# Side-chain replacements in a minibinder for a Colwellia flagellar brake protein

The target is the flagellar brake protein from Colwellia.

Target sequence: MIREDVTKSLSMLTPGSAIIVEVSIPPSKKIKFKSVFVGFLPKQFMLIQLPDLNRHVELTGNINQGVACTVRSIVEKHEGAVVAFVTSIERTITVPAKMIVLNIPQQVAVRPLRKETRIDTQLNIEASVNNSLLKGIMVNLSLEGCLLSAKKEENVVITKDDTITLAITDKALSDITSIKGIVCNVKSSPTIDYFGVKFEDESYDVIKNLLMKVMFSN

Starting binder sequence: GLFKAALEFVSIIFIAAEILKPNTEADLEYFNMLIDQFFARQKKLIRAKAKREGGKGAKKKAKEDLKLADRFRAALKRKVRKIIKKGIAEKAAQ

Predicted starting complex, target first:
């Protein structure tokens, strides 16, 4: 039985988008290949690309009616999601192009992904606020701002709207010494203070470079 | 803008890699195609915007954005390749 939400879930796939397919060959052989989603007709069939068998010799003779397969796709449009389902091969066709005909799955798993413009970090920093110096950790970063944590110090007072200047003290990034921002919130706990910082526009190029370095290090 | 869209896409790719745990050459081919498709769409959008707006300022901005798109694409592909090659090696050792 095909549930009504299968059609809606399959509609998340864009014709021409990349998919990953894993066929299961008894007794225990599994073969993965990249394919392209072509389209589907609700409650009838789905079409995907038949990959070049010269580049996937292991598939030869194994793309047969009844063979079980799992299809997965990352959908980056909308909010982002992983779409996955199990189905079976109905047949291959060669006209107008080489394709695999899949049966419509009985159910489709959709796992939403939350788009994140903030990345988690663990960067040692020094902050200059109101002629005071504070050592802490930058715990996340985005184009617009960051979150800092520091051990609670009773003689250092930082409040909303204070101007703050940051330097990254990690060795690989120590040439980043002038990130300017405004404290936009303060959250205290018994042992740690957290400071939200909104960057000033003049720091935009420095922040872009920092993000590129942090995202793609190692 | 391009930079923010690229950041969001990178986040999606890294989260998806944690979920899917790619560890085959097929997985690498998949991620590479996905990355190439995303940045091809971004470059198409950049060129269309420059054509609509016209003038030297729009052309200069488009050149900068096209170069940035290429840098993002290359960096992301390198990172994804490292992740997947490590997974392939770990699978082979089992």
């Amino acid at each position: 039985m095909i549930r009504e939400d299968v059609t809606k879930s399959l509609s998340m796939l864009t014709p021409g988008s990349a998919i990953i397919v894993e066929v299961s060959i008894p007794p225990s052989k599994k073969i993965k290949f990249k394919s392209v989603f072509v389209g589907f007709l609700p409650k009838q069939f789905m079409l995907i690309q038949l990959p070049d068998l010269n580049r996937h010799v292991e598939l030869t003779g194994n793309i047969n009616q009844g063979v079980a397969c799992t299809v997965r796709s990352i959908v980056e449009k909308h909010e982002g999601a992983v779409v996955a389902f199990v189905t079976s091969i109905e047949r291959t066709i060669t006209v107008p192009a080489k394709m695999i005909v899949l049966n419509i799955p009985q159910q489709v798993a959709v796992r939403p992904l939350r788009k994140e413009t903030r990345i988690d970090t663990q960067l040692n920093i020094e902050a200059s606020v109101n002629n005071s110096l504070l050592k802490g950790i930058m715990v996340n970063l985005s184009l617009e701002g960051c979150l800092l944590s520091a051990k609670k110090e009773e003689n250092v007072v930082i409040t909303k709207d204070d101007t703050i200047t940051l330097a990254i003290t990690d060795k690989a990034l120590s040439d980043i010494t002038s990130i300017k921002g405004i404290v936009c919130n303060v959250k205290s706990s018994p042992t740690i203070d957290y400071f939200g910082v909104k960057f000033e526009d003049e720091s935009y190029d420095v922040i872009k470079n920092l993000l590129m370095k942090v995202m793609f290090s190692n | 803008g391009l930079f923010k869209a690229a950041l969001e896409f990178v986040s999606i790719i890294f989260i998806a890699a944690e979920i899917l745990k790619p560890n085959t050459e097929a997985d690498l081919e998949y991620f590479n195609m996905l990355i190439d498709q995303f940045f091809a769409r971004q470059k198409k959008l950049i060129r269309a915007k420059a054509k609509r707006e016209g003038g030297k300022g729009a052309k200069k901005k488009a050149k900068e954005d096209l170069k940035l798109a290429d840098r993002f694409r290359a960096a992301l592909k390198r990172k994804v390749r490292k992740i997947i090659k490590k997974g392939i090696a770990e699978k082979a050792a089992q």

All structures and binding effects here are computed predictions, not experimental measurements.

## Helix 2 and neighbouring positions

Introducing p.Tyr30Phe into the binder greatly increases its predicted affinity. Tyr30, on helix 2, lies against target Ala18, Ile19, Ile20, Lys34 and Ile74, and hydrogen bonds to the Ile74 backbone. Phe30 gives up that bond, keeps the packing and adds target Ser73, while binder Glu8 gains a salt bridge to target Lys115. This largely nonpolar patch probably suits a plain ring better than a hydroxyl that must shed water. The mutant becomes the baseline, the design on which new mutants are built and judged.

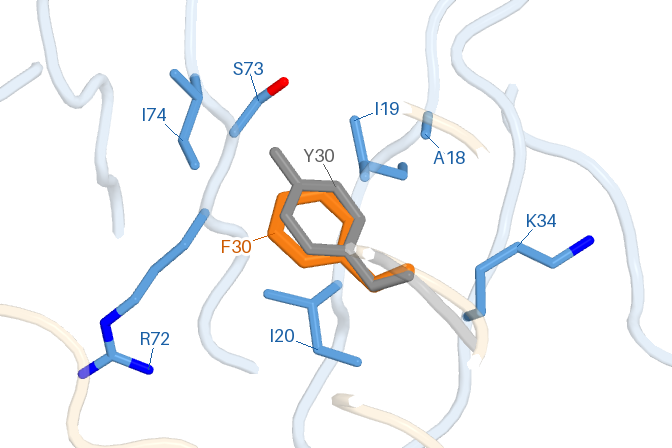
Binder p.Tyr30Phe, with the old side chain gray, the new one orange, and target residues including Ala18, Ile20 and Ile74 blue. Dashes in these pictures mark polar contacts in a single prediction; the description keeps to bonds found in a majority of the models.

After p.Ile12Ala and p.Phe38Gln, the binder is expected to show a large loss in affinity relative to the baseline. On helix 1, Ile12 reaches target Glu76, Gly80 and Lys115, whereas Ala12 reaches only Lys115. On helix 2, Gln38 hardly meets target Glu76, where Phe38 rested, and binder Glu8 loses its salt bridge. Thinner packing around these target loops may be responsible, but neither replacement is tested alone.

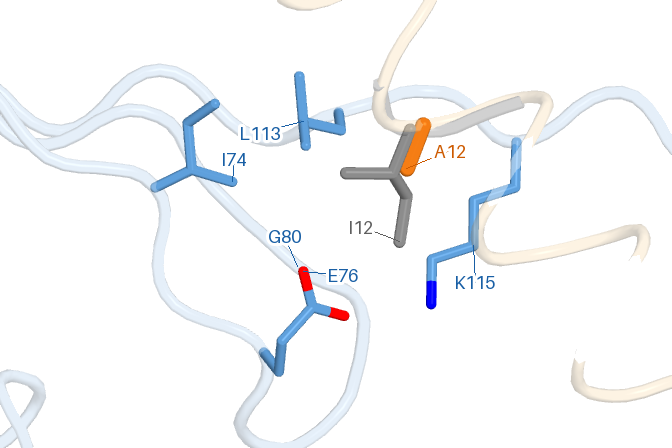
Binder p.Ile12Ala with target Glu76, Gly80 and Lys115.

By the model's reckoning, the p.Leu34Met mutant is about as good a binder as the baseline. Both side chains touch target Ala18 and Ile74 from helix 2, so a similarly sized hydrophobic residue seems to serve equally well. Leu34 stays.

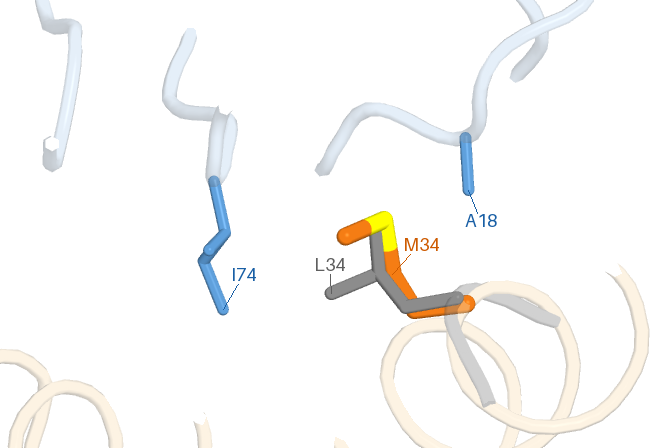
Binder p.Leu34Met with target Ala18 and Ile74.

For the mutant with p.Phe30Ile and p.Gln37Arg, predicted binding deteriorates sharply. In the baseline, Phe30 covers the patch around target Ile20, and Gln37 hydrogen bonds to the backbone of target Gly16 and Ala18. The mutant cannot be placed reliably, so its contacts are unknown. A smaller, branched isoleucine may fill the patch poorly, and arginine may be too long for those bonds.

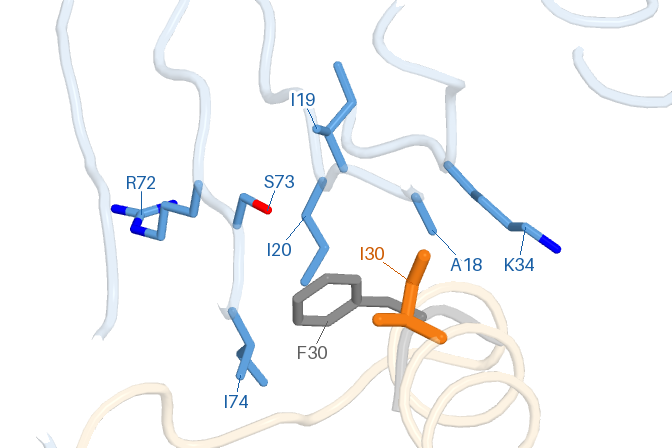
Binder p.Phe30Ile with target Ala18, Ile20, Ser73 and Ile74.

Computed affinity after p.Phe30Ile and p.Lys79Phe stands far below that of the baseline. Phenylalanine cannot make the hydrogen bond that Lys79, on helix 3, donates to the backbone of target Asn218. Again no dependable binding geometry emerges. The shared loss of the Phe30 ring is the natural suspect, though both mutants carry a second replacement.

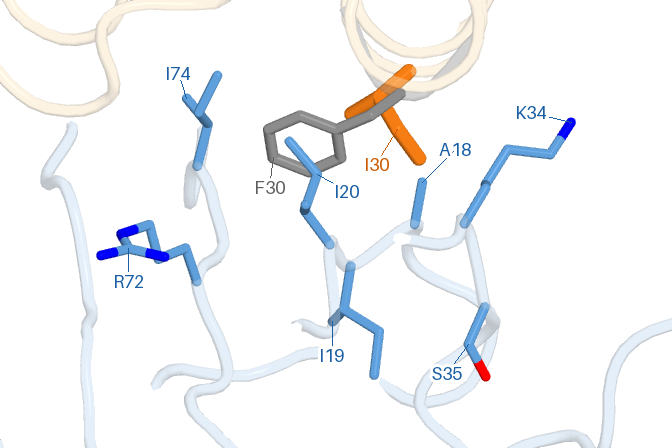
Binder p.Phe30Ile with target Ile20, Lys34, Ser35 and Ile74.

## The middle of helix 1

Together, p.Ile15Leu and p.Ala16Tyr are predicted to make the binder bind much worse. Leu15 touches target Leu113 just as Ile15 does, while Tyr16 keeps alanine's contact with target Ile74 and adds Val82. Along the helix, however, binder Glu8, Ser11 and Ile12 lose packing against target Thr117, Glu116 and Glu76, respectively. The bulky ring may disturb how the helix sits.

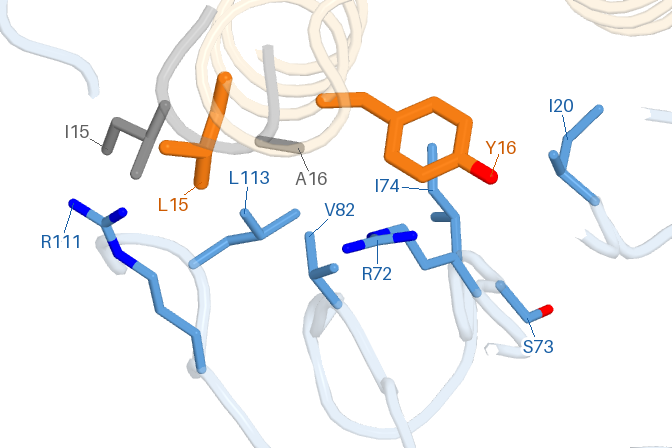
Binder p.Ile15Leu and p.Ala16Tyr with target Ile74, Val82 and Leu113.

Introducing p.Ala16Asp and p.Glu29Trp greatly decreases modelled affinity. The resulting complex is too uncertain to read, but the baseline suggests two costs. Aspartate would put a charge against nonpolar target Ile74. Tryptophan would remove the salt bridge to target Arg55 made by Glu29, which sits on helix 2 beside target Lys34.

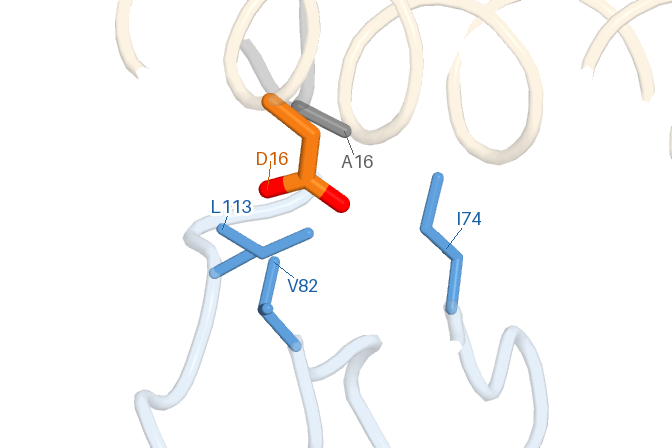
Binder p.Ala16Asp laid onto the earlier design's pose, with target Ile74, Val82 and Leu113.

After p.Val10Arg and p.Ile15Gln, the binder is expected to gain affinity over the baseline. Val10 touches target Met215 and Phe216, whereas Arg10 lies against Ile119. Gln15 preserves the contact with target Leu113 and adds a hydrogen bond to the Arg114 backbone. An amide that satisfies a loop's backbone is a plausible benefit, but the credit cannot be divided. Although binder Glu8 loses its salt bridge and Ser11 its hydrogen bond, this mutant becomes the baseline.

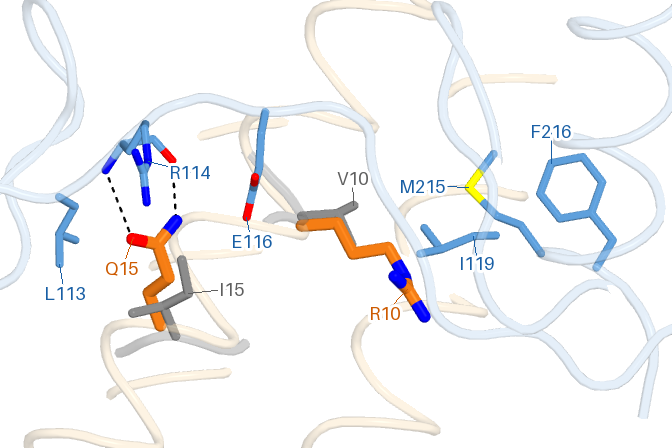
Binder p.Val10Arg and p.Ile15Gln with target Leu113, Arg114, Ile119, Met215 and Phe216.

## The binder's N-terminus and the sites at target Lys32 and Glu76

By the model's reckoning, the mutant with p.Phe3Ile and p.Ala26Ser binds about as well as the baseline. Ile3 keeps target Lys208 and Met212 but lacks the ring's reach to Leu143, Leu211 and Met215. Ser26, on helix 2, stays against target Lys32 and Phe33 and adds a hydrogen bond to the Lys32 backbone. The effects may cancel or both be small, and neither replacement is kept.

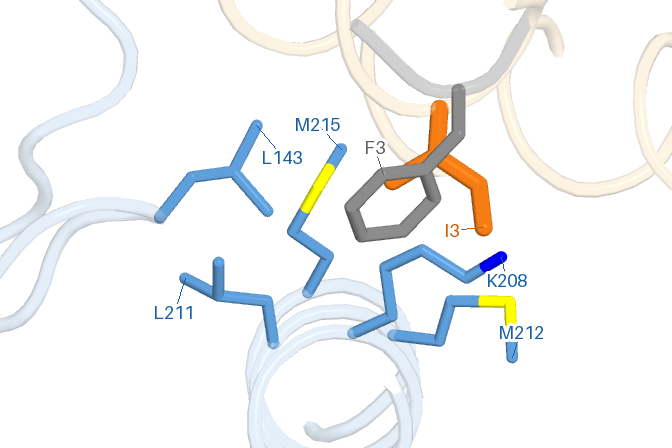
Binder p.Phe3Ile with target Leu143, Lys208, Leu211, Met212 and Met215.

For the p.Phe9Tyr mutant, predicted binding persists essentially unchanged. Either ring only grazes target Glu76 from helix 1, so the added hydroxyl apparently finds little to do. Phe9 stays.

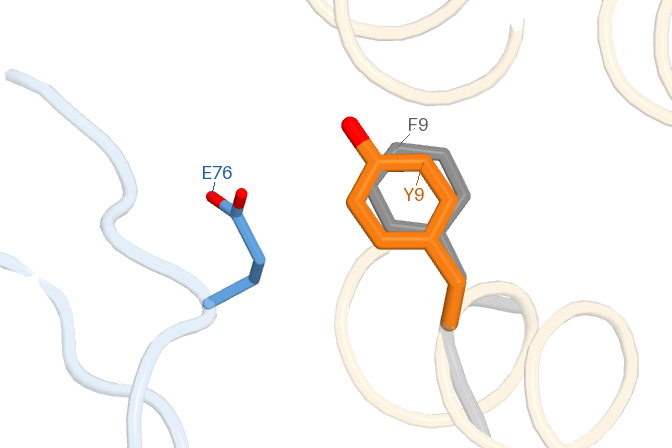
Binder p.Phe9Tyr with target Glu76.

Modelled affinity after p.Asp27Trp and p.Phe38Lys stands far below the baseline's. Both lie on helix 2, where Asp27 forms a salt bridge with target Lys32 and Phe38 leans on target Glu76. The mutant has no trustworthy placement, so there is no evidence that Lys38 pairs with that glutamate. Trading the Asp27 charge pair for a bulky indole is one possible cause.

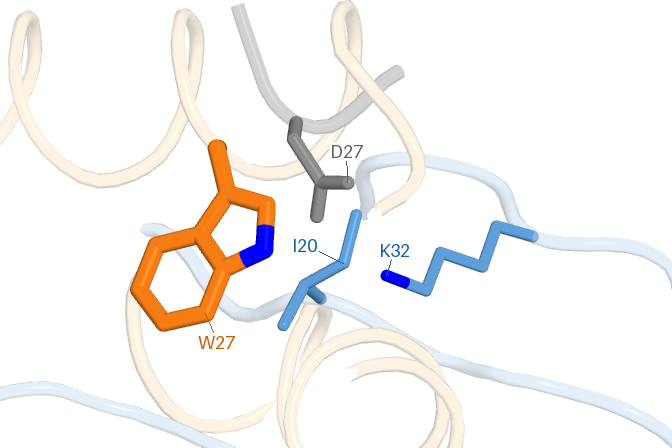
Binder p.Asp27Trp laid onto the earlier design's pose, with target Ile20 and Lys32.

Combining p.Phe9Gln and p.Phe38Ala makes little difference to predicted binding. Gln9 turns a glancing contact with target Glu76 into a hydrogen bond, while Ala38 nearly loses touch with it. The Phe38 ring therefore seems dispensable, at least alongside Gln9, which cautions against blaming its removal for the earlier losses. The baseline stands.

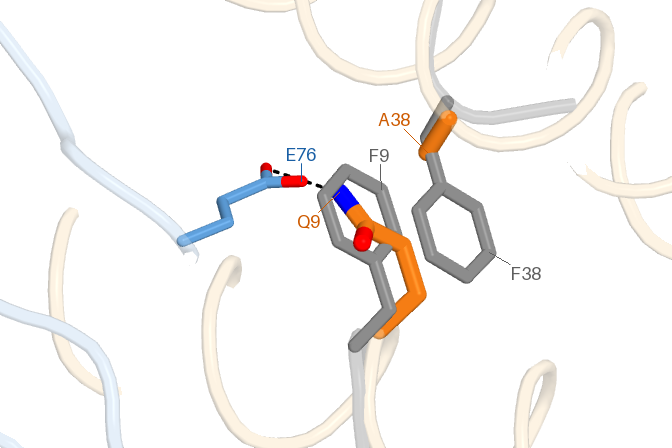
Binder p.Phe9Gln and p.Phe38Ala with target Glu76.

Introducing p.Thr24Gln leaves computed affinity about the same. In the loop between helices 1 and 2, the longer glutamine settles against target Lys32, which threonine scarcely reaches. Extra contact with a flexible lysine is probably worth little, and Thr24 stays.

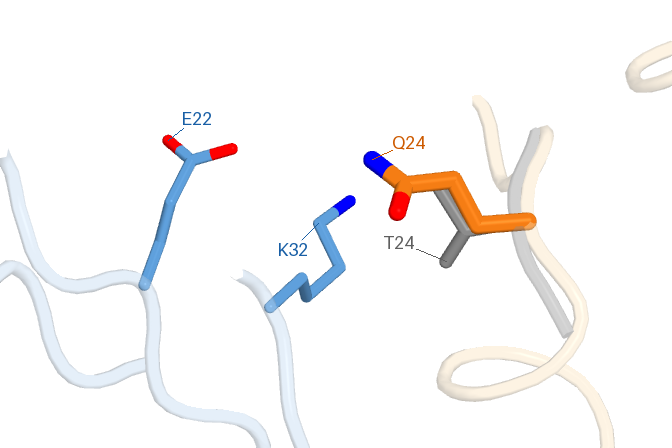
Binder p.Thr24Gln with target Glu22 and Lys32.

## Along helix 1 and the start of helix 2

By the model's reckoning, the p.Leu20Tyr mutant roughly matches the baseline. Near the end of helix 1, Tyr20 retains leucine's contacts with target Arg72, Ile74 and Val82 and adds hydrogen bonds to the backbone of Ser73 and Val83. Those bonds may only repay the cost of taking the hydroxyl out of water. Leu20 is retained.

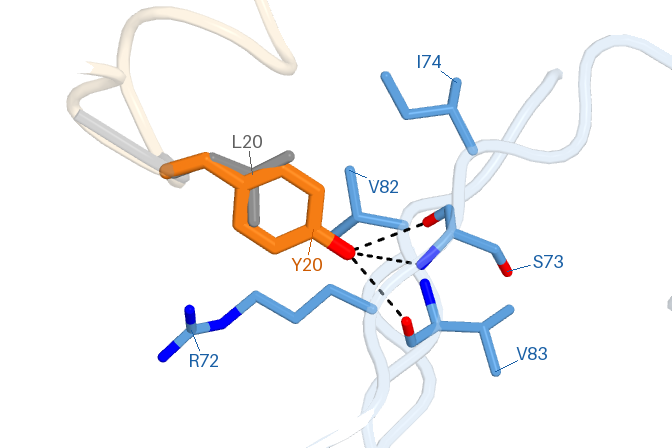
Binder p.Leu20Tyr with target Arg72, Ser73, Ile74, Val82 and Val83.

For the mutant with p.Phe3Ile and p.Glu8Ser, binding is expected to hold about steady. Of the Phe3 contacts, Ile3 keeps only target Lys208, while Ser8 touches target Lys115 as Glu8 does. A new salt bridge from binder Lys4 to target Glu144 may compensate, or the ring may matter less than its broad footprint suggests. Neither replacement is carried forward.

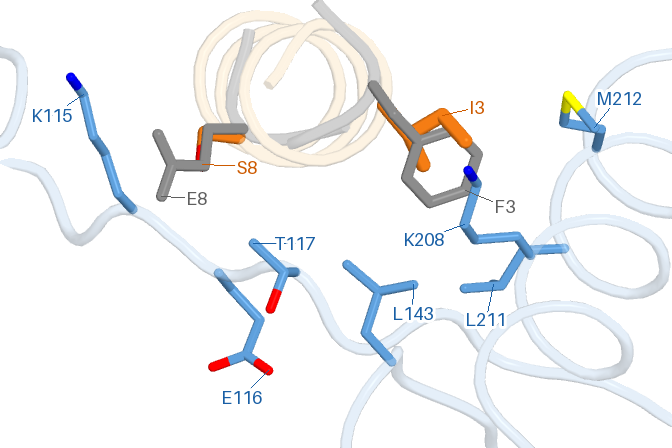
Binder p.Phe3Ile and p.Glu8Ser with target Lys115, Leu143, Lys208 and Met212.

Predicted affinity after p.Ala16Arg stands far below that of the baseline. Arg16 still touches target Ile74 and even forms a salt bridge with Glu76, but the binder shifts. Its Ile19 leaves target Val82 and Arg111, and its Leu20 leaves target Arg72. New polar contacts with target Lys34 evidently do not make up for this. This single replacement isolates position 16 and, in line with the tyrosine and aspartate mutants, suggests that it needs a small, nonpolar side chain.

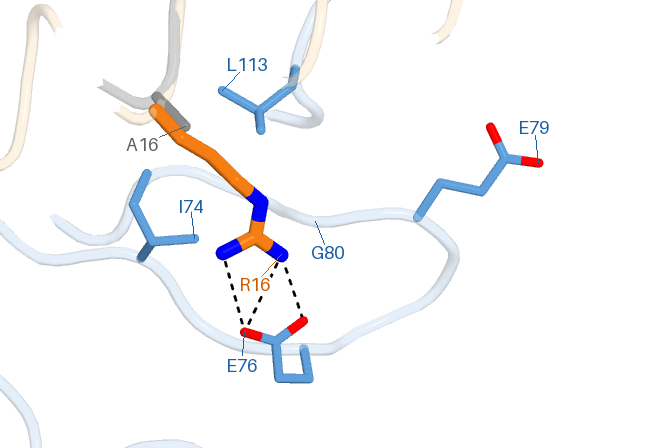
Binder p.Ala16Arg, with the old binder laid onto the new pose, beside target Ile74, Glu76 and Leu113.

In the prediction, p.Glu29Gln makes the binder bind much as before. Both side chains lie against target Lys34 from helix 2. Glu29 has no salt bridge in this baseline, which may be why its charge seems optional. Glu29 stays.

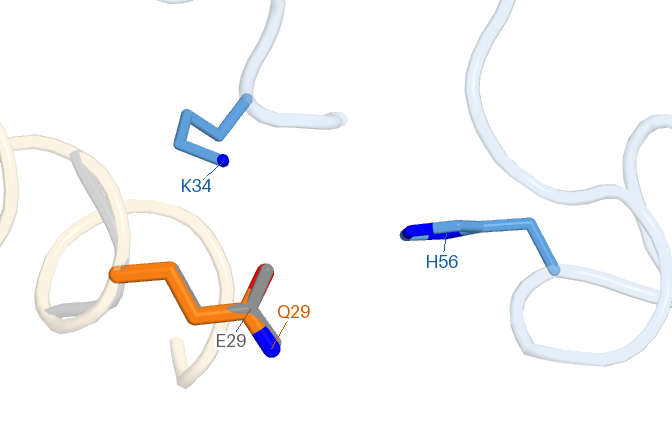
Binder p.Glu29Gln with target Lys34 and His56.

Introducing p.Glu8Ser alone leaves modelled affinity essentially unchanged. Ser8 keeps the helix 1 contact with target Lys115, while binder Phe3, Leu7 and Arg10 lose target Met215, Leu143 and Ile119, respectively. Those contacts appear to contribute little, and the baseline keeps Glu8.

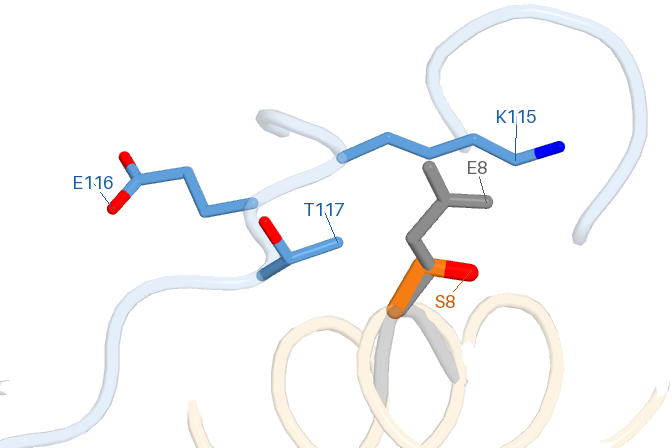
Binder p.Glu8Ser with target Lys115, Glu116 and Thr117.

## The interface as a whole

The best design carries p.Tyr30Phe, p.Val10Arg and p.Ile15Gln. It is predicted to bind far better than the start, and its interface is modelled with confidence.

Final binder sequence: GLFKAALEFRSIIFQAAEILKPNTEADLEFFNMLIDQFFARQKKLIRAKAKREGGKGAKKKAKEDLKLADRFRAALKRKVRKIIKKGIAEKAAQ

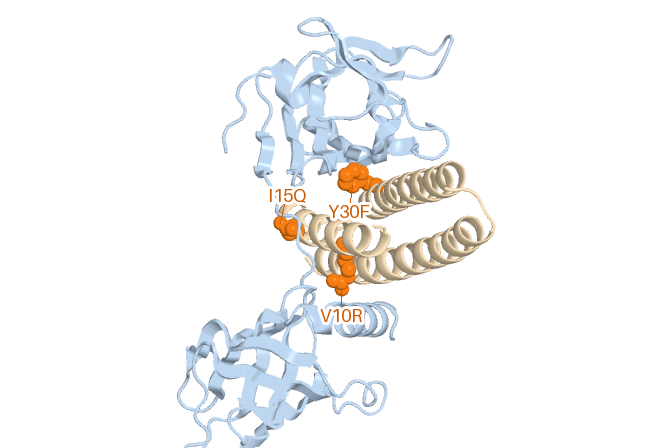
The final complex, with the target pale blue, the binder pale orange, and side chains that differ from the start as orange spheres.

The predictions favor a close, nonpolar fit around target Ile74, with phenylalanine at binder position 30, alanine at 16, and leucine or methionine at 34. On helix 1 they favor Arg10 and Gln15 as a pair, with the glutamine bonding to the target's loop backbone. Binder Ile12, Asp27 and Gln37 look worth keeping for their packing, salt bridge and backbone hydrogen bonds, respectively, although that evidence comes only from double mutants.

Binder positions 3, 8, 9, 20, 24, 26 and 29 tolerate the replacements tried, and extra hydrogen bonds there bring no predicted gain. The things to avoid are bulk or charge at 16, a ring hydroxyl at 30 and, probably, giving up that ring altogether.